# Mutations in a minibinder against a Flavobacteriales NADPH-dependent oxidoreductase

The target was an NADPH-dependent oxidoreductase from Flavobacteriales, or possibly one domain of it. Its site combined helices, loops and part of a strand, with hydrophobic side chains flanked by polar and charged ones.

Target sequence: MITIISASNRKGNMTQFFANYCKNQLEERGEKVKLFCLDELPNRIDLDEVYNYEHSIFTVIAQHYIIPCDKLFFVVPEYNGSIPGILKLFMDAIKPEFYAGKKAALLGIAAGRAGNLRGMDHLTDILHYLQVEVMALKLPVSKIYDILGELGVVEDKNTQEAINQQLEKFINY

Starting 63-residue minibinder: MTKEERIESLEQQLALGRTIAKEQEEFLEEGDPEDVEEIRKIAGKTAEAFEAAVKRQIEALRQ

Backbone model:
């Protein structure tokens, strides 16, 4: 079972369109898939709750999305040359042991030319600390406003093929 | 954060937890009955503990 993390909490974020594309493509290939979008988190969270593992909403999320999955697929926008701060906070709010032994793949997205290469490397280091194996094929997708259609659909065939190849490798990873 | 904003946040958390419980149940309908029941028991305990704790926090704030 694969869980996709759509790693933006901004309203109207483009990350969700790529995450939904990946969900549909994995399901078409017979995979059981869950999708958690970080914009589902409450608008306001007390910082004391972030590190309260016993009775937090993050533990409820982990029970459904993290603990039962074998594989994590991260769709990660570039914020300030790295991953979004909310993604790091989300990962910190879940017990490290819940990640150990899982496999991950990273799809980096960016408005600019670099496809969030730096953020994907930063996230790789975080995941390695958590004892998660990261598939070597990290896919940078650049200039995302140029490849999304009018309704936020991934219409570019070259981008679709690259993502589909990454997903097919990840299914067998 | 004001008292009212804290209560609103906690209520949003209850709503998310209930949505997750619905999704968990729907996903488990495809599993083996014995495995499903064990998972349901564990997930149910976590959700009950969370909901009870959040309700206590809301009650304390309204006093």
């Amino acid at each position: 079972m694969i869980t996709i993390i759509s790693a933006s909490n901004r309203k109207g974020n483009m990350t969700q369109f790529f995450a939904n594309y990946c969900k549909n493509q994995l399901e078409e290939r017979g995979e059981k898939v869950k999708l958690f979008c970080l914009d589902e988190l409450p608008n306001r969270i007390d910082l004391d709750e972030v590190y309260n593992y016993e009775h937090s909403i993050f533990t409820v999320i982990a029970q459904h999305y993290i603990i039962p999955c074998d594989k994590l697929f991260f769709v990660v926008p570039e914020y300030n040359g790295s991953i979004p701060g909310i993604l790091k906070l989300f990962m910190d709010a879940i017990k490290p042991e819940f990640y150990a032994g899982k496999k991950a793949a990273l799809l980096g997205i960016a408005a600019g030319r670099a496809g969030n290469l730096r953020g994907m490397d930063h996230l790789t280091d975080i995941l390695h600390y958590l004892q998660v194996e990261v598939m070597a094929l990290k896919l940078p997708v650049s200039k995302i406003y140029d490849i999304l259609g009018e309704l936020g659909v991934v219409e570019d065939k070259n981008t679709q093929e690259a993502i589909n190849q990454q997903l097919e490798k990840f299914i067998n990873y | 954060m004001t008292k009212e904003e804290r209560i609103e946040s906690l209520e949003q958390q209850l709503a998310l937890g209930r949505t997750i419980a619905k999704e968990q149940e729907e996903f488990l309908e495809e599993g083996d009955p014995e495995d499903v029941e064990e998972i349901r028991k564990i997930a149910g305990k976590t959700a009950e503990a969370f909901e009870a704790a959040v309700k206590r926090q809301i009650e304390a704030l309204r006093q």

All structures and binding effects described here were computed, and none was measured. Mutations were made in the binder, and each mutant was compared with its parent, the best design up to that point.

Mutant 1. After R to N at position 6 and L to Y at position 16, predicted affinity stood far below the parent's. In the binder's first helix, R6 had formed a salt bridge with target D46, and L16 had rested against target E40 and I57. The mutant could not be placed reliably, leaving the effects of lost charge and added bulk unresolved.

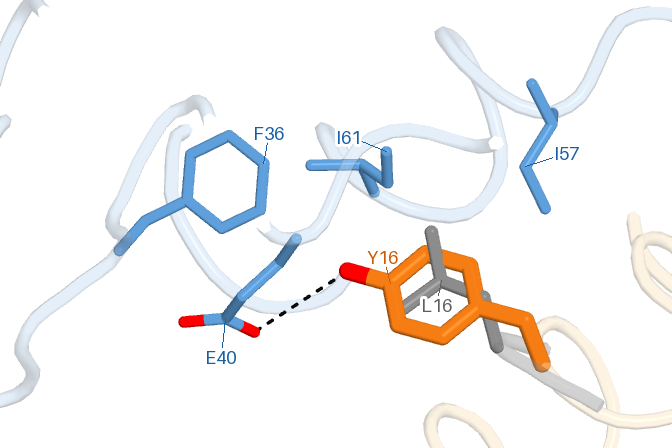
L to Y at position 16, with the old side chain gray, the new one orange and target F36, E40, I57 and I61 blue. Dashes in these pictures mark polar contacts in a single prediction; the text follows the consensus of the predictions, so the two can differ.

Mutant 2. The mutant with R to N at position 6 and F to M at position 27 was predicted to lose affinity. The F27 ring had lain against target M1, K32 and K34. The new arrangement was uncertain, but losing either that flat surface or the R6 charge could have been costly.

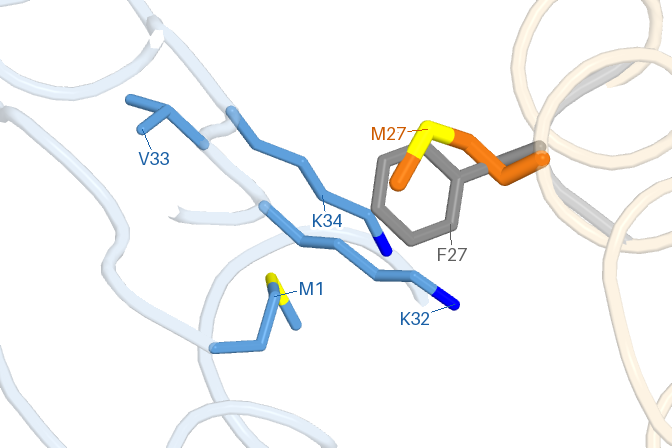
F to M at position 27, beside target M1, K32, V33 and K34.

Mutant 3. Computed affinity after L to G at position 16 and E to Q at position 30 was greatly reduced. E30 had only grazed target K32, and no dependable complex emerged. Glycine would remove the side chain covering target I57 and might also loosen the helix.

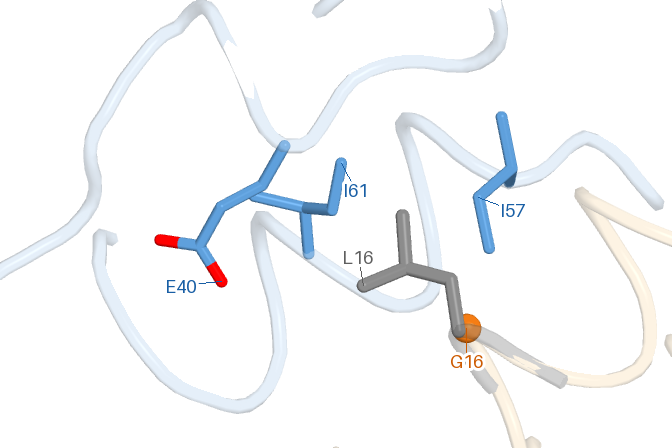
L to G at position 16, overlaid on the parent's pose near target E40, I57 and I61.

Mutant 4. With S to D at position 9 and F to V at position 50, modelled affinity fell below the parent's. S9 had hydrogen-bonded to the backbone of target R44, while F50, in the second helix, had met target S56, I57 and V60. Valine may have been too short, although the mutant's placement was uncertain.

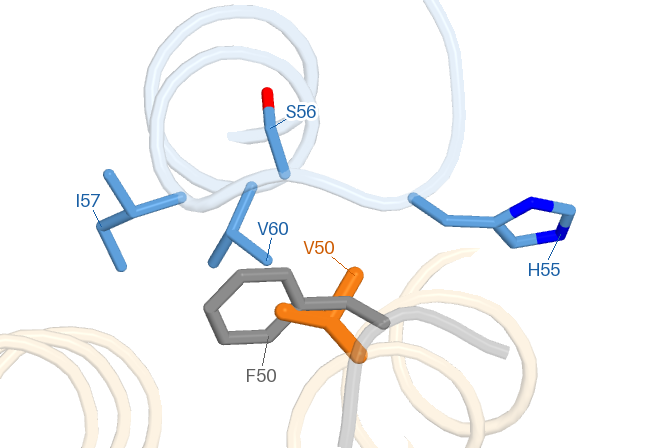
F to V at position 50, near target H55, S56, I57 and V60.

Mutant 5. Changing R to G at position 6 and I to V at position 20 was predicted to cost affinity. I20 had nestled among target V60, I61, H64 and Y65. Poorer filling there and the missing R6 salt bridge were plausible causes, with no trustworthy structure to distinguish them.

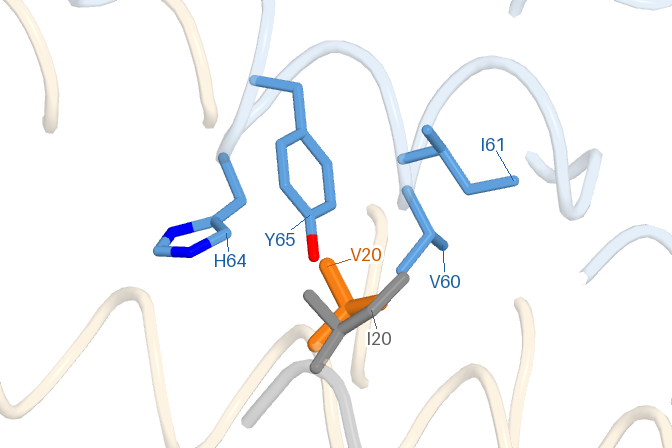
I to V at position 20, among target V60, I61, H64 and Y65.

Mutant 6. Expected affinity after S to F at position 9 and Q to N at position 24 was sharply reduced. Q24 had touched and hydrogen-bonded to target H64. The new contacts were undetermined, but asparagine might fall short of that histidine, and phenylalanine lacks the hydroxyl that serine offered the backbone of target R44.

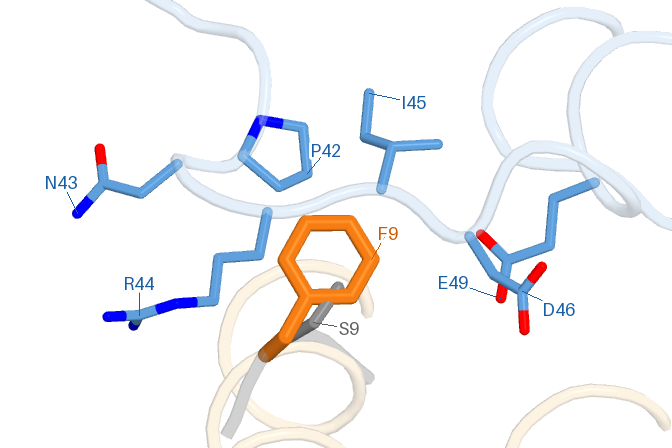
S to F at position 9, overlaid on the parent's pose near target P42, N43, R44 and D46.

Mutant 7. After I to E at position 42 and T to V at position 46, predicted affinity stood far above the parent's. Binder position 42 only brushed target Q63 in either form. V46 kept threonine's contacts with target V60 and Q63 and added T59, while binder A49 replaced A53 against target H55. Exchanging a hydroxyl for a methyl probably suited the nonpolar surface around target V60, though neither mutation was tested alone. Both were carried forward.

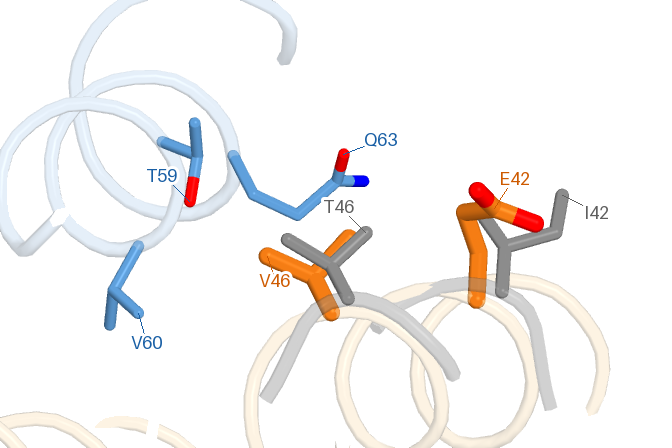
T to V at position 46 and I to E at position 42, with target T59, V60 and Q63.

Mutant 8. The mutant carrying I to R at position 20 and F to L at position 50 was predicted to lose much affinity. Both original residues had contacted target V60. No reliable binding mode was found, but a charge in this hydrophobic patch and the loss of an aromatic ring could each have hurt.

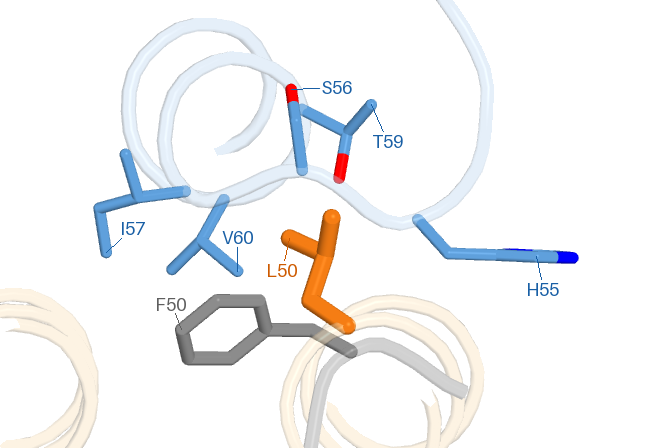
F to L at position 50, overlaid on the parent's pose near target H55, S56, I57 and V60.

Mutant 9. Computed affinity after I to L at position 20 was greatly reduced. Leucine retained target H64 and Y65 but traded V60 for I61. Elsewhere, binder Q13 lost its hydrogen bond to target E49, and binder L16 left target E40. Since the two side chains are isomers, shape evidently mattered beyond hydrophobicity.

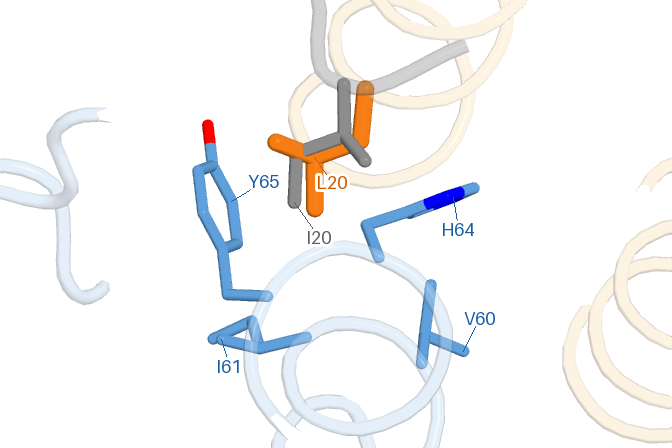
I to L at position 20, among target V60, I61, H64 and Y65.

Mutant 10. With Q to Y at position 13 and E to W at position 23, modelled affinity lay far below the parent's. Q13 had hydrogen-bonded to target E49, and E23 to target Y65. Bulky rings may have disrupted these pairings, but the complex was too uncertain to tell.

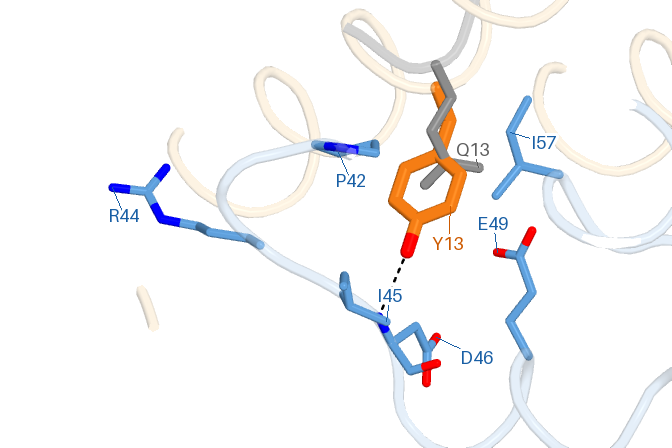
Q to Y at position 13, near target P42, E49 and I57.

Mutant 11. The mutant with D to N at position 32 was predicted to keep about the parent's affinity. Neither residue at this binder loop position made lasting contact with the target, which probably explained why the charge mattered little. The mutation was not retained.

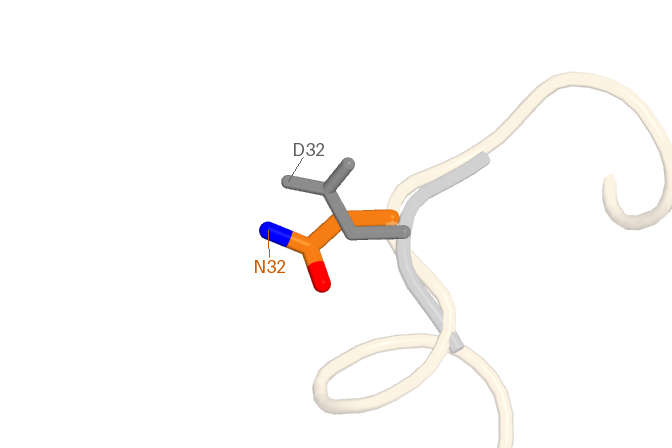
D to N at position 32, with no target residue near enough to draw.

Mutant 12. Expected affinity after F to Y at position 50 was much reduced. F50 had fitted against target H55, S56, I57 and V60, whereas the mutant had no well-defined placement. Only a hydroxyl was added, suggesting that the site lacked room or a polar partner for it.

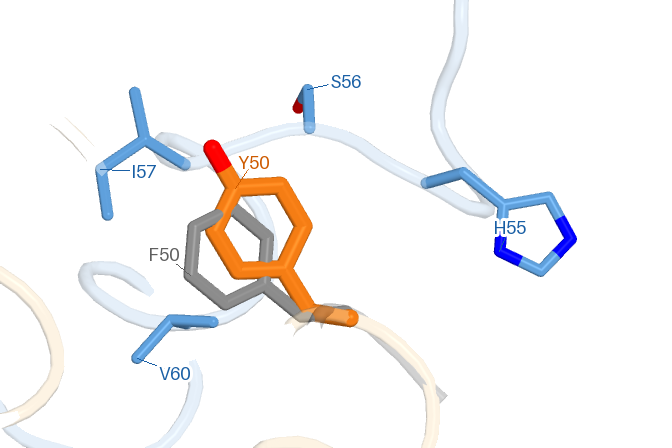
F to Y at position 50, beside target H55, S56, I57 and V60.

Mutant 13. After V to H at position 46 and A to S at position 49, predicted affinity dropped far below the parent's. H46 hydrogen-bonded to target Q63 and S49 to target H55, but valine's contacts with target T59 and V60 disappeared. The new polar bonds apparently could not repay the lost packing.

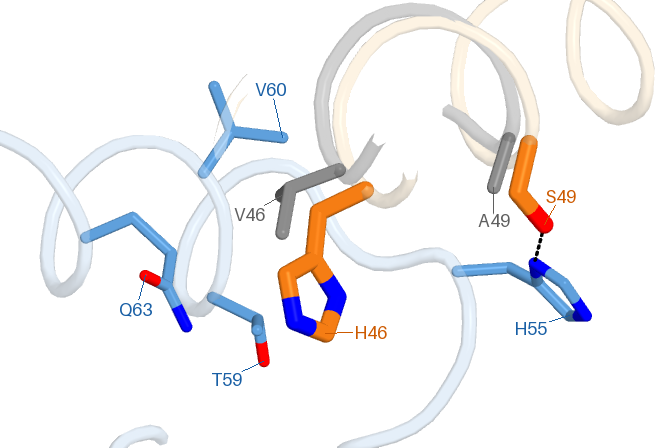
V to H at position 46 and A to S at position 49, with target H55, T59, V60 and Q63.

Mutant 14. Changing R to Y at position 6 and Q to L at position 24 was predicted to cause a large loss of affinity. Tyrosine could not reproduce the salt bridge to target D46, nor leucine the hydrogen bond to target H64. Either might have mattered, and the resulting geometry remained unresolved.

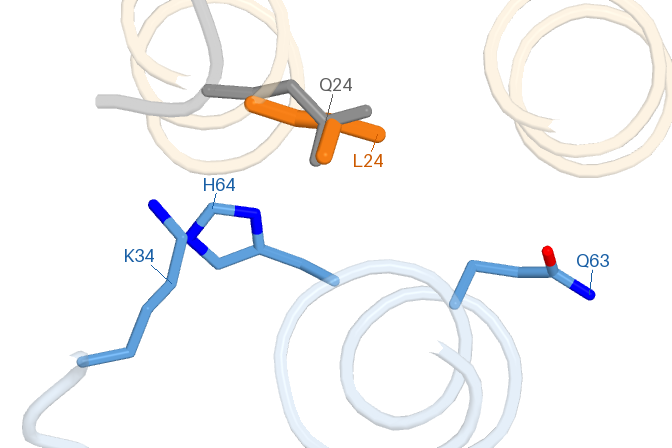
Q to L at position 24, near target K34, Q63 and H64.

Mutant 15. Computed affinity after F to W at position 27 was improved. Tryptophan preserved the contacts with target M1, K32 and K34 and also reached V33. Its broader ring probably covered more of the strand and the lysines' aliphatic stems. This mutant became the parent.

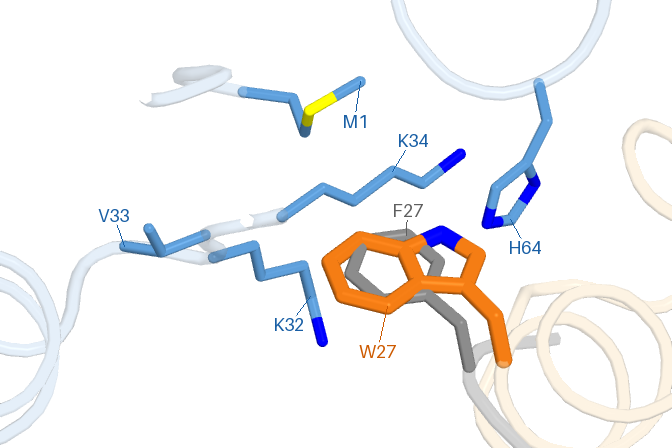
F to W at position 27, with target M1, K32, V33, K34 and H64.

Mutant 16. With E to T at position 23, modelled affinity stood below the parent's. Glutamate had hydrogen-bonded to target Y65, while threonine made no persistent contact, probably because it was too short to reach.

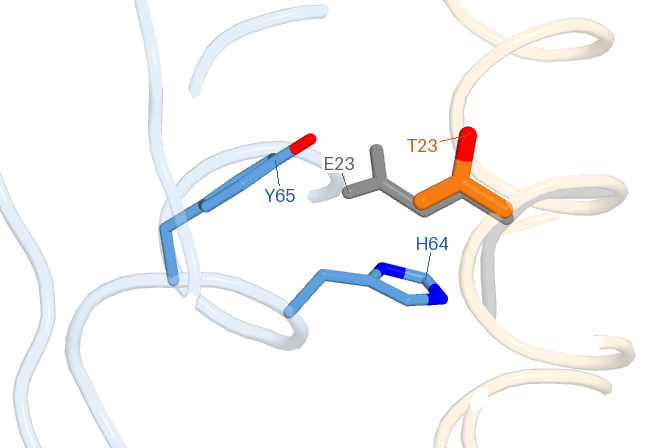
E to T at position 23, near target H64 and Y65.

Mutant 17. The mutant with A to F at position 47 and Q to R at position 57 was predicted to gain affinity. Binder position 47 stayed at the fringe of target V60. Where glutamine had scarcely reached target E49, R57 formed a salt bridge with it and lay against target Y53. Binder W27 also picked up target H64. The contacts pointed to arginine's reach and charge, although its effect was not isolated. Both mutations were kept.

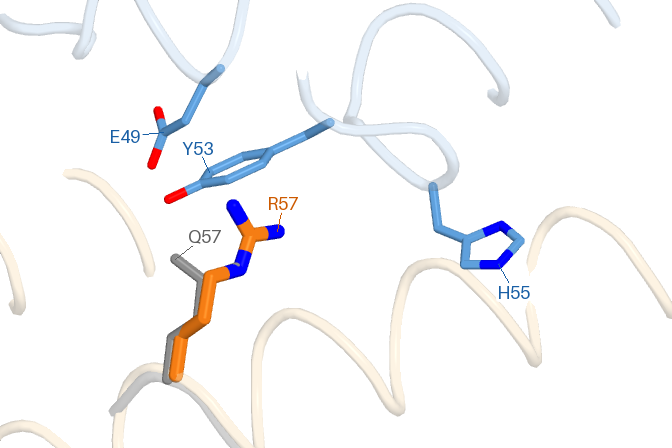
Q to R at position 57, beside target E49, Y53 and H55.

Mutant 18. Expected affinity after L to K at position 10 and F to T at position 50 was reduced. L10 had only skimmed target E49, whereas K10 formed salt bridges with target D46 and E49. T50, however, lost phenylalanine's contact with target I57. Diminished hydrophobic packing may have outweighed the added charge pairing.

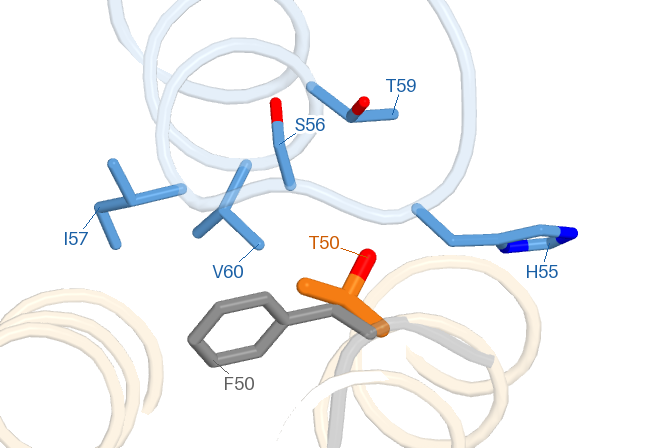
F to T at position 50, near target H55, S56, I57 and V60.

Mutant 19. After Q to S at position 13 and G to L at position 17, predicted affinity lay below the parent's. L17 settled against target V60, which glycine had hardly touched. S13 kept target I57 but lost P42 and the hydrogen bond to E49, losses that the added packing apparently did not offset.

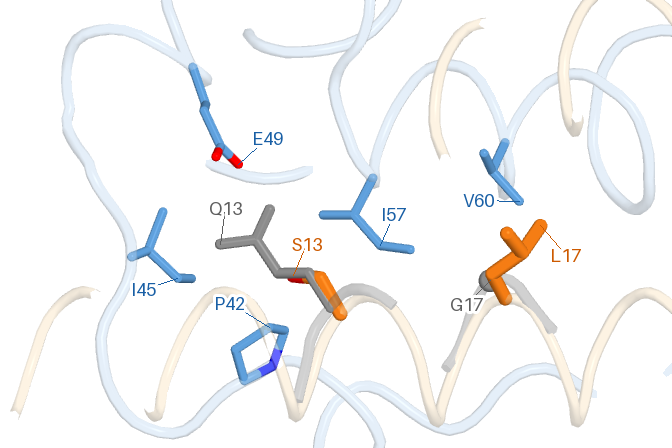
Q to S at position 13 and G to L at position 17, with target P42, E49, I57 and V60.

The best design overall was mutant 17, with predicted affinity far above that of the starting design. It carried I to E at position 42, T to V at position 46, F to W at position 27, A to F at position 47 and Q to R at position 57.

Final sequence: MTKEERIESLEQQLALGRTIAKEQEEWLEEGDPEDVEEIRKEAGKVFEAFEAAVKRRIEALRQ

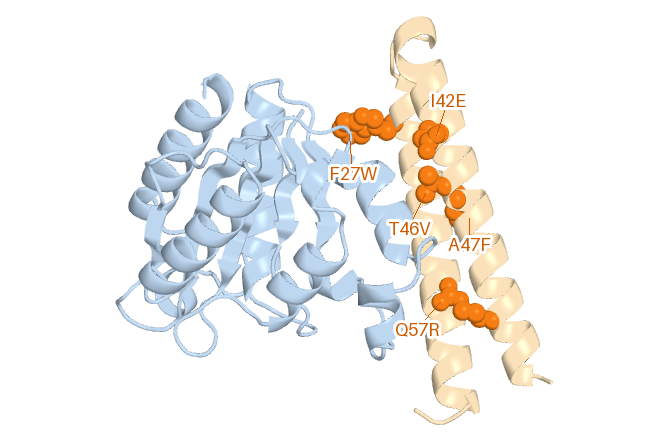
The final complex, with the target pale blue, the binder pale orange and side chains that differ from the start as orange spheres.

The predictions favored a closely fitted hydrophobic center over target I57 and V60, supplied by binder L16, I20, V46 and F50. At one edge, they preferred tryptophan at position 27 against the target strand. Around the center, they favored polar side chains able to reach their partners: binder R6 to target D46, binder Q13 and R57 to target E49, and binder E23 to target Y65. The best design also kept the small S9 by the backbone of target R44, and Q24 against target H64.

Among these binder positions, the evidence was clearest at 20, 23, 27 and 50, which were mutated alone. The predictions argued against shortening the polar contacts or exchanging central packing for extra hydrogen bonds or salt bridges, and even against substitutions as conservative as leucine at position 20 or tyrosine at position 50.